The target is the FlgN protein from Bacillota.

Target sequence: MASLIETLIDVLDKENTEYQGLLKLSEEKTTAIVNGNVERLQEILGLEQRSIDKINKLDAFRDENVGDICNVLNIPRKGIKIENIADMLSGQPKDAKALTDVHMKLKRTLDQLMKVNENNKMLLQESMDMIEFELNLAKNSKVAPQTGNYSKGAYEQNNSYPTAGGFDAKQ

Starting minibinder: DDEEKLKLKILLLNFAAVQLEVVQAIFRALQSIGDDDHDDDDDEEEFEARLEEMEAMTKEAIKEAAEEAKQ

Folding the sequences together gives this model.
Amino acid sequence: MASLIETLIDVLDKENTEYQGLLKLSEEKTTAIVNGNVERLQEILGLEQRSIDKINKLDAFRDENVGDICNVLNIPRKGIKIENIADMLSGQPKDAKALTDVHMKLKRTLDQLMKVNENNKMLLQESMDMIEFELNLAKNSKVAPQTGNYSKGAYEQNNSYPTAGGFDAKQ
Amino acid sequence: DDEEKLKLKILLLNFAAVQLEVVQAIFRALQSIGDDDHDDDDDEEEFEARLEEMEAMTKEAIKEAAEEAKQ
Repeated sequence: MASLIETLIDVLDKENTEYQGLLKLSEEKTTAIVNGNVERLQEILGLEQRSIDKINKLDAFRDENVGDICNVLNIPRKGIKIENIADMLSGQPKDAKALTDVHMKLKRTLDQLMKVNENNKMLLQESMDMIEFELNLAKNSKVAPQTGNYSKGAYEQNNSYPTAGGFDAKQ
Repeated sequence: DDEEKLKLKILLLNFAAVQLEVVQAIFRALQSIGDDDHDDDDDEEEFEARLEEMEAMTKEAIKEAAEEAKQ
């Protein structure tokens, strides 16, 4: 039991470290979008892809570890969350505190990352809209523009596209 | 020129796809950590399905942009 709990704490801490890395990359992505730094954006994309692959592996290992804990405790796996496991450790206060601490730390990291990602989504959508507009101008000779319809089009229908508000057509 | 703009469009679409994967991972992690948010189970399934649909649309847009860039 104690080694399974220590393993769970360790995997959660490793997940937090990876998400902290993604948080930093997401903040740097905001700057790269604003500055139009395409080379930096390509680097960030590769780093994010590797990080999410590692997170998915840690996620699967965490799920297996929770299953092993449930087996040892002789409880059903369905619906068991980290918080439930921490509550079951009231007789082991060091382990309960350590698990609760890493759980709260990870939650704070995830909340921060969601906020930065939402901001980046809006910036990416604005950039994509500008690029699409410029590309449609290049096709203007073949189709009459219907620009009056864009103000109530798909962008008002809760669909989200990447937008890059910081990219200029300066080249 | 249009070729450079298409390459930038593909790059931004790849970011959108990765961002959707990150949101999916965050959502699963928050559910696993959990507090008493399980009353939202139907909303959670619908949200995940919508994220998968958006990812599929984004990947299709990447293929279209890549084919257009070959011209």

Every structure and effect reported here was computed, not measured.

Trial 1 put tryptophan in place of binder Phe15, aspartate in place of Arg28 and tryptophan in place of Glu68. On the target, Phe15 had packed against Leu41, Leu45 and Leu124, while Arg28 and Glu68 paired with Asp59 and Lys139. The variant's predicted interaction kept about the strength of the incumbent, the best design so far, which was still the starting one. In a shifted pose, both tryptophans found packing, perhaps offsetting the lost salt bridges.

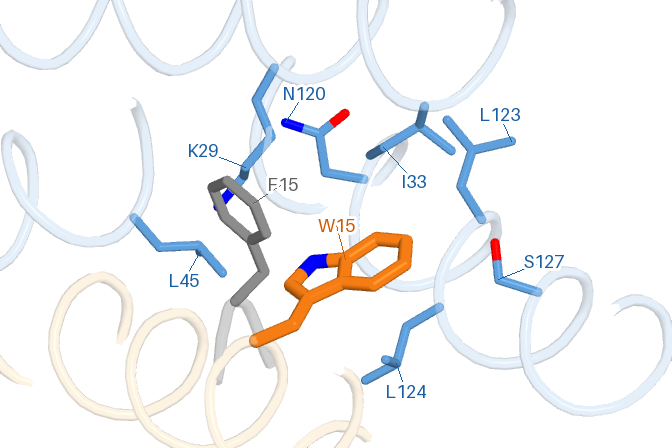
Tryptophan (new, orange) in place of Phe15 (old, gray), with target residues including Leu45 and Leu124 in blue. Each close-up shows one of several predicted models, with close polar atoms joined by dashes; the description keeps to bonds found in a majority of the models.

Trial 2 put phenylalanine in place of Leu12, isoleucine in place of Val18, glutamine in place of Glu21 and tyrosine in place of Arg28. These first-helix positions had faced target Met128, Leu45, Ile52 and Asp59, respectively. The modelled interface bound essentially no differently. The pose shifted, with Phe12 against target Ile131 and Tyr28 hydrogen-bonded to Asp63. The Arg28 salt bridge again appeared dispensable.

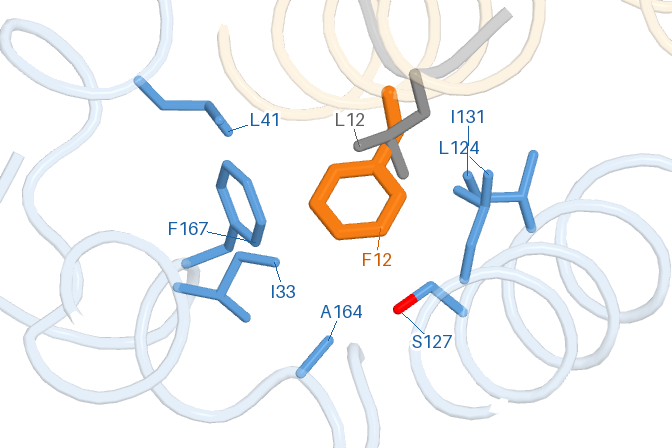
Phenylalanine in place of Leu12, near target Ser127, Ile131 and Phe167.

Trial 3 put asparagine in place of Ser32, which had hydrogen-bonded to target Arg62. On the second helix, isoleucine went in place of Met54 and glutamine in place of Met57, neither previously in steady contact. This binder underperformed the incumbent in prediction. Asn32 kept a backbone bond to target Ile82 but lost the bond to Arg62, and Ile54 reached Met128. Added packing evidently did not guarantee a gain.

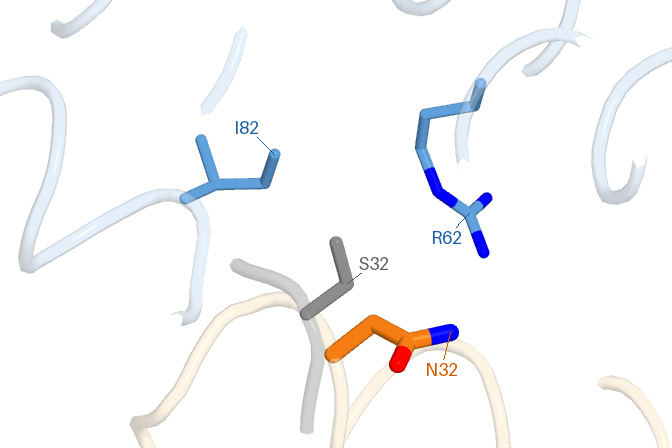
Asparagine in place of Ser32, beside target Arg62 and Ile82.

Trial 4 put aspartate in place of Gln19, methionine in place of Ala29 and arginine in place of Leu30. Gln19 had hydrogen-bonded to the backbone of target Asn117, Ala29 had only grazed Tyr19, Arg62 and Leu110, and Leu30 had rested on Leu110. Predicted affinity increased, and this variant became the incumbent. Asp19 paired with target Lys29, despite nearby Glu48, and Arg30 with Asp111. Met29 reached target Glu15, Arg62, Leu106 and Leu110. Filling that space and matching charges could both have helped.

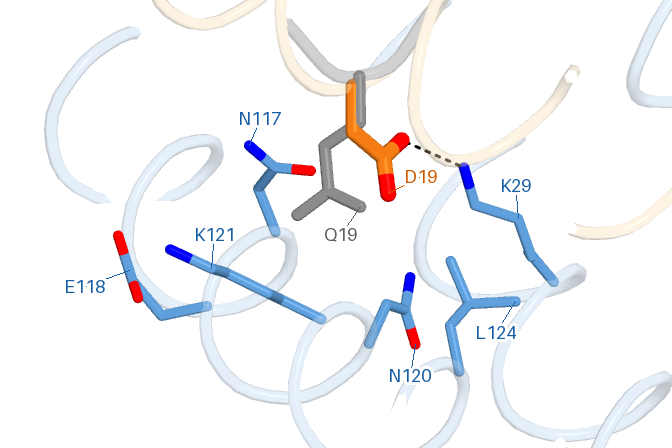
Aspartate in place of Gln19, near target Lys29, Asn117 and Lys121.

Trial 5 put glutamate in place of Lys5, serine in place of Met29 and lysine in place of Met54. Lys5 had lain against target Glu134 and Leu135, Met29 had reached Leu106 and Leu110, and Met54 had brushed Lys121. The computed interaction lost strength against the incumbent. Ser29 hydrogen-bonded to target Tyr19 but left both leucines, probably a poor exchange, and Glu5 lost contact with the like-charged Glu134.

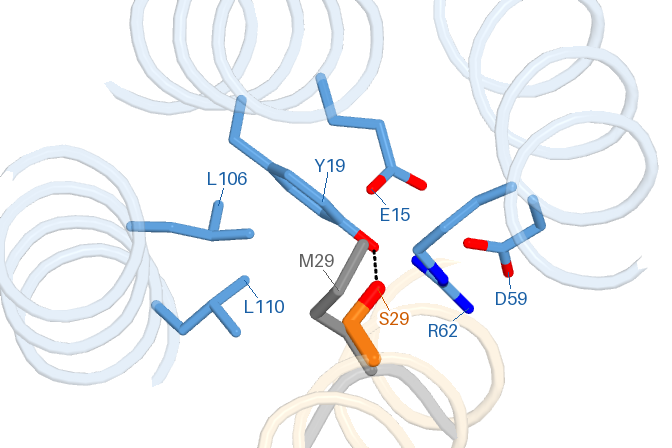
Serine in place of Met29, near target Tyr19, Leu106 and Leu110.

Trial 6 put isoleucine in place of Asp2, tryptophan in place of Asp19, methionine in place of Val23 and lysine in place of Gly34. The old residues had, in order, skimmed target Leu135, paired with Lys29, packed on Met114 and made a backbone bond to His103. The interface was predicted to bind worse. Trp19 and Met23 both lay against target Asn117, but their bulk apparently did not repay the lost bonds to Lys29 and His103.

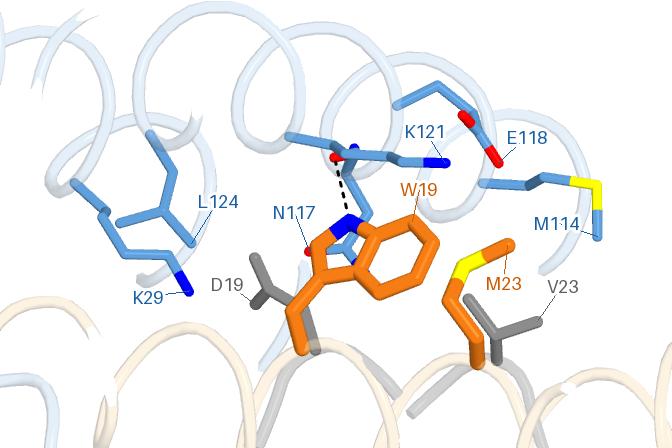
Tryptophan in place of Asp19 and methionine in place of Val23, near target Lys29, Met114 and Asn117.

Trial 7 put isoleucine in place of Leu12, leucine in place of both Met29 and Arg30, and alanine in place of Ser32. The originals had engaged target Met128, the Leu106 and Leu110 pocket, Asp111 and the Ile82 backbone, respectively. This binder was predicted to perform like the incumbent, which stayed. Ile12, Leu29 and Ala32 kept those contacts, and Leu30 lay on target Leu110. The salt bridges from binder positions 19 and 30 both vanished, suggesting that neither was essential when packing held.

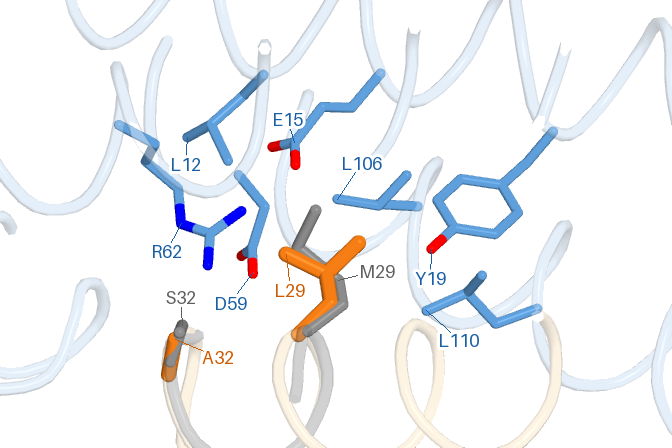
Leucine in place of Met29 and alanine in place of Ser32, near target Tyr19, Arg62 and Leu110.

Trial 8 put methionine in place of Leu8, asparagine in place of Leu12, isoleucine in place of Val18 and glutamate in place of Ile33. The first three had covered target Ile131, Met128 and Leu45, while Ile33 sat among Ile82, His103 and Leu106. Predicted affinity fell sharply, and no reliable pose emerged. Polar groups at two separate hydrophobic anchors, 12 and 33, were the likeliest cause, since burying them costs their bonds to water.

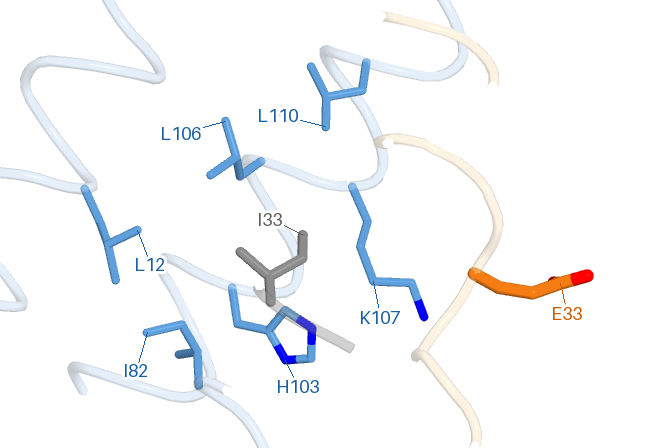
Glutamate in place of Ile33, laid onto the incumbent's pose near target Ile82, His103 and Leu106.

Trial 9 put glutamine in place of Lys5, isoleucine in place of Leu11, proline in place of Leu12 and serine in place of Asp37. These had touched target Glu134, Gln42, Met128 and, faintly, Lys107. The modelled interaction lost a great deal of strength, and the binder could not be placed with confidence. Proline lacks the backbone NH that a helix needs, so it may have disrupted the first helix while also removing an anchor.

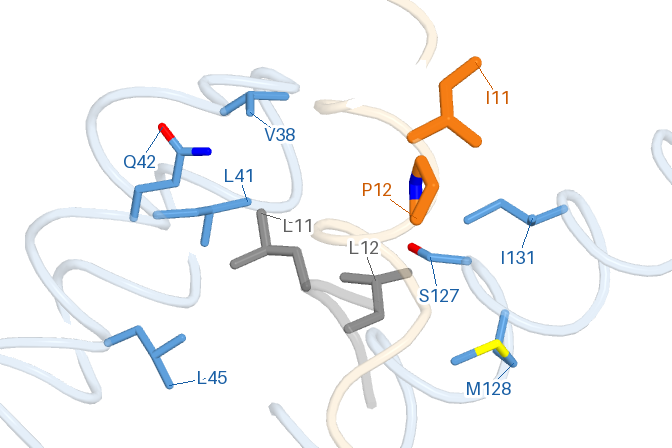
Proline in place of Leu12 and isoleucine in place of Leu11, laid onto the incumbent's pose near target Gln42, Met128 and Ile131.

Trial 10 put glutamate in place of Asp19, isoleucine in place of Met29 and glutamine in place of Asp36. Asp19 had paired with target Lys29, Met29 had filled its pocket, and Asp36, in the loop, had sat near the like-charged Glu83. The computed interface bound worse. Glu19 kept the salt bridge and Ile29 the pocket contacts, so the contacts left this loss largely unexplained.

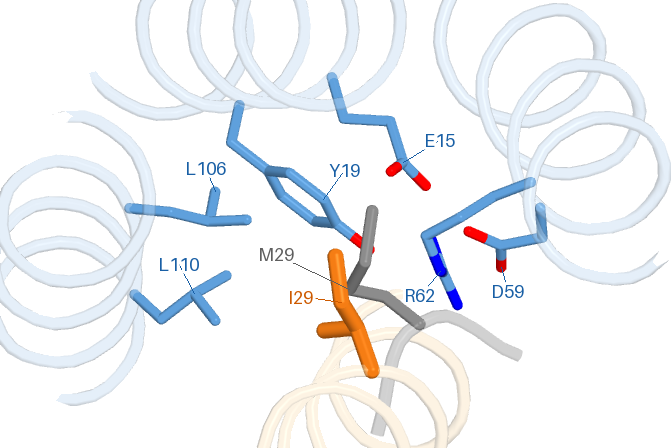
Isoleucine in place of Met29, near target Tyr19, Arg62 and Leu106.

Trial 11 put serine in place of Leu11, glutamate in place of Met29 and phenylalanine in place of Glu68. Their target partners had been Gln42, the Leu106 pocket and Lys139. This binder fell far below the incumbent in prediction. It adopted a different pose, with Ser11 and Glu29 out of steady contact and Phe68 against target Met130 and Phe133. Losing hydrophobic groups while offering one elsewhere may have drawn it away.

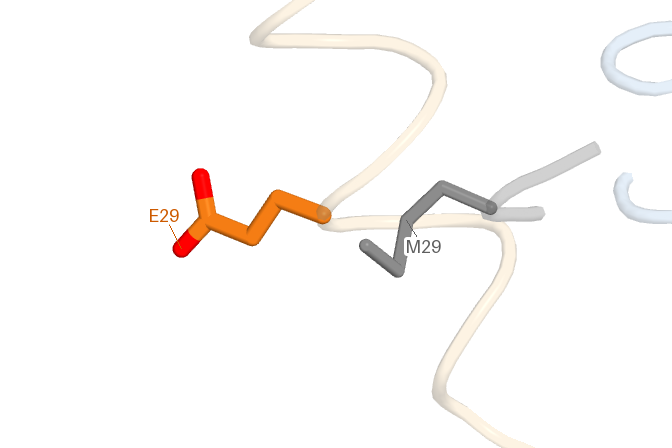
Glutamate in place of Met29, with the old binder laid onto the new pose and no target residue near enough to draw.

Trial 12 put phenylalanine in place of Leu11, isoleucine in place of Val18, glutamine in place of Arg30 and leucine in place of Asp36. The old residues had met target Gln42, Leu45, Asp111 and Glu83, respectively. Predicted affinity decreased. Phe11 spread onto target Val38 and Leu41, but Ile18 lost Gln49 and Leu36 found no partner. Gln30 offered neither arginine's salt bridge nor leucine's packing, which may have contributed.

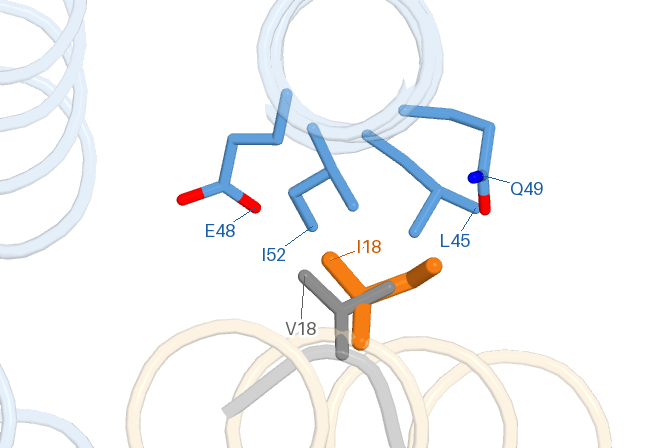
Isoleucine in place of Val18, near target Leu45, Glu48 and Gln49.

Trial 13 put threonine in place of Leu8, arginine in place of Met29 and glutamine in place of Glu68. These had contacted target Ile131, the Leu106 pocket and Lys139. The predicted interaction became much weaker. Thr8 still touched target Ile131, while Gln68 lost its partner. Arg29 formed salt bridges with target Glu15 and Asp59 but lay close to Arg62, so repulsion and burial of charge may have outweighed them.

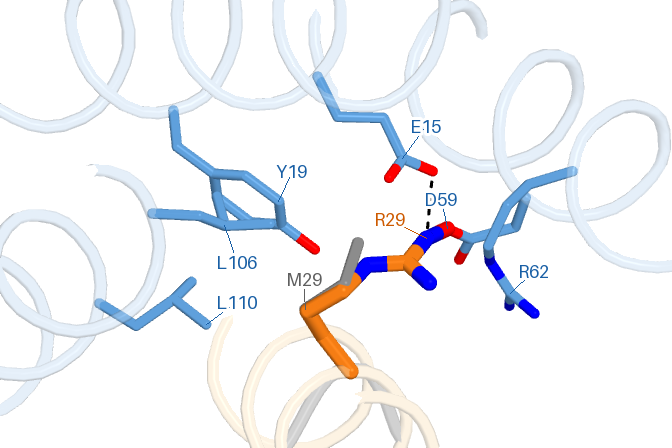
Arginine in place of Met29, near target Glu15, Asp59 and Arg62.

Trial 14 put arginine in place of Leu12, tyrosine in place of Phe15, valine in place of Met29 and phenylalanine in place of Asp36. Their predecessors had faced target Met128, Leu45, Leu106 and Glu83, in that order. The modelled interface bound far worse. In a shifted pose, Arg12 paired with target Glu132, Tyr15 left Leu41 and Leu45, and Val29 fell short of Leu106. Several hydrophobic anchors seem to have loosened together.

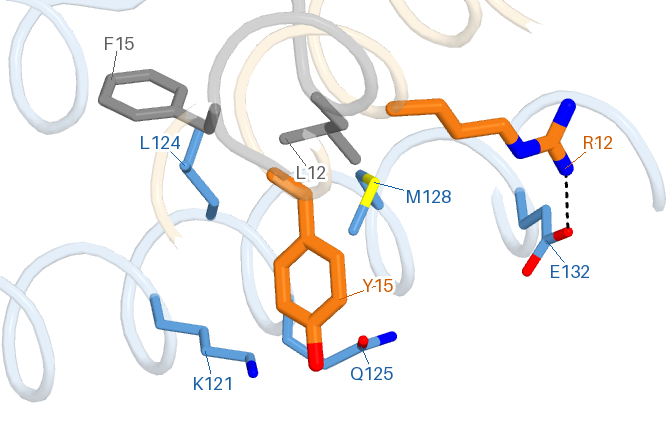
Tyrosine in place of Phe15 and arginine in place of Leu12, with the old binder laid onto the new pose near target Leu124, Met128 and Glu132.

Trial 15 put phenylalanine in place of Asn14, glutamate in place of Asp19, glycine in place of Glu21 and arginine in place of Gly34. The originals had engaged target Leu45, Lys29, Ile52 and His103. This binder greatly underperformed the incumbent in prediction. Phe14 and Glu19 kept their partners, but Gly21 nearly lost target Ile52 and Arg34 lost the His103 bond. Glycine's flexibility may have destabilized the helix, while removing it from the loop may have strained the turn.

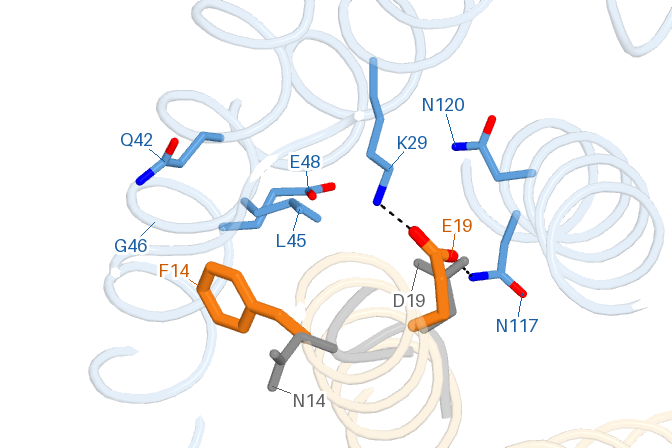
Glutamate in place of Asp19 and phenylalanine in place of Asn14, near target Lys29, Leu45 and Glu48.

Trial 16 put alanine in place of Phe15, serine in place of Val18, lysine in place of Leu20 and methionine in place of Ile33. Phe15 and Val18 had shared target Leu45, Leu20 had no steady partner, and Ile33 had packed against Ile82, His103 and Leu106. Predicted affinity increased, making this the new incumbent. Ala15 still touched target Leu41, Leu45 and Leu124 and gained a backbone bond to Lys29, while Ser18 hydrogen-bonded to Glu48. Met33 kept its site and Lys20 stayed free. Smaller side chains may have let the helix seat better, though no substitution was tested alone.

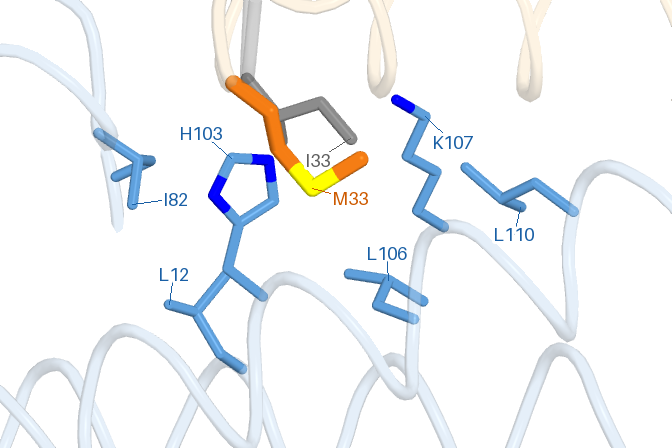
Methionine in place of Ile33, near target Ile82, His103 and Leu106.

Trial 17 put asparagine in place of Lys5, phenylalanine in place of both Leu11 and Asn14, and serine in place of Val23. Lys5 had paired with target Glu134, Leu11 had packed on Val38, Leu41 and Gln42, Asn14 had brushed Leu45, and Val23 had covered Met114. The computed interaction lost strength. The pose shifted, the rings found no new partners, Asn5 disengaged, and Ser23 traded target Met114 for a hydrogen bond to Asn117. The lost contacts probably mattered more than that bond.

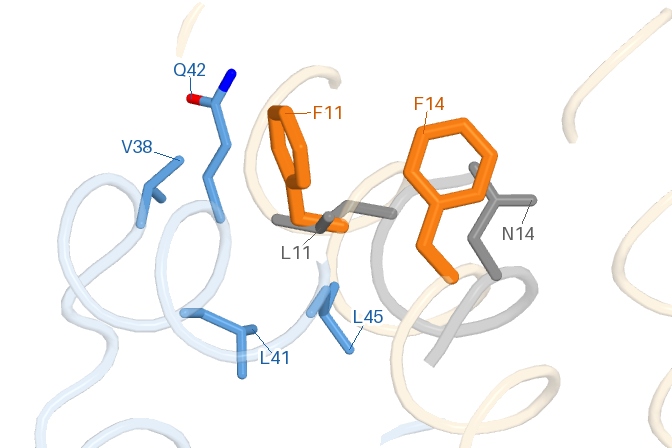
Phenylalanine in place of both Leu11 and Asn14, near target Val38, Leu41, Gln42 and Leu45.

Trial 18 put alanine in place of Lys7, valine in place of Leu12 and valine in place of Ile26. Lys7 had no steady partner, Leu12 had packed on target Leu124, Ser127, Met128 and Phe167, and Ile26 on Leu110, Leu113 and Met114. The interface was predicted to bind worse. The pose shifted, Val12 retained only target Ser127 while picking up Ile131, and Val26 lost Leu113. Valine was probably too short at one or both sites.

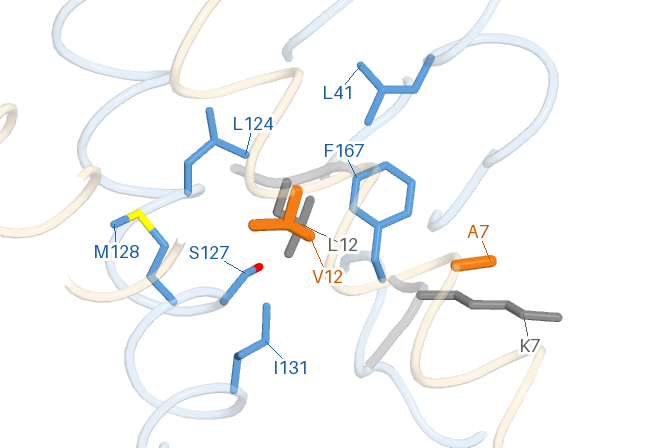
Valine in place of Leu12 and alanine in place of Lys7, near target Leu124, Met128 and Phe167.

The best design came from trial 16 and also carried the substitutions of trial 4. It was predicted to bind far better than the start, with a confidently modelled interface.

Final sequence: DDEEKLKLKILLLNAAASDKEVVQAIFRMRQSMGDDDHDDDDDEEEFEARLEEMEAMTKEAIKEAAEEAKQ

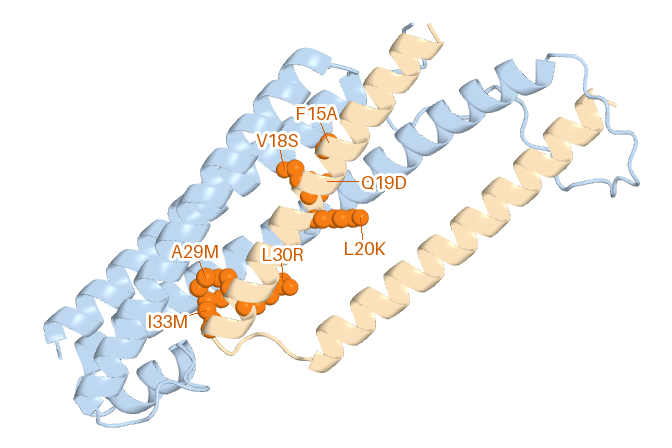
The final complex, with the target pale blue, the binder pale orange and side chains that differ from the start as orange spheres.

For this target, the predictions favor one long helix with hydrophobic anchors along its length. These are leucine at binder position 8 against target Ile131, a leucine-sized or larger nonpolar residue at 12 against Met128, isoleucine at 26 against Leu110 and Met114, methionine or leucine at 29 against Leu106 and Leu110, and methionine or isoleucine at 33 against Ile82 and His103. Between them, the best design used small residues, Ala15 and Ser18, near target Leu45 and Glu48. Its Lys5, Asp19 and Arg30 complemented target Glu134, Lys29 and Asp111, though those salt bridges seemed secondary to packing.

The predictions disfavor polar, charged or shortened side chains at the anchors, proline or glycine within the helix, and replacing the loop's Gly34. Because the substitutions always came in groups, each of these preferences remains an inference.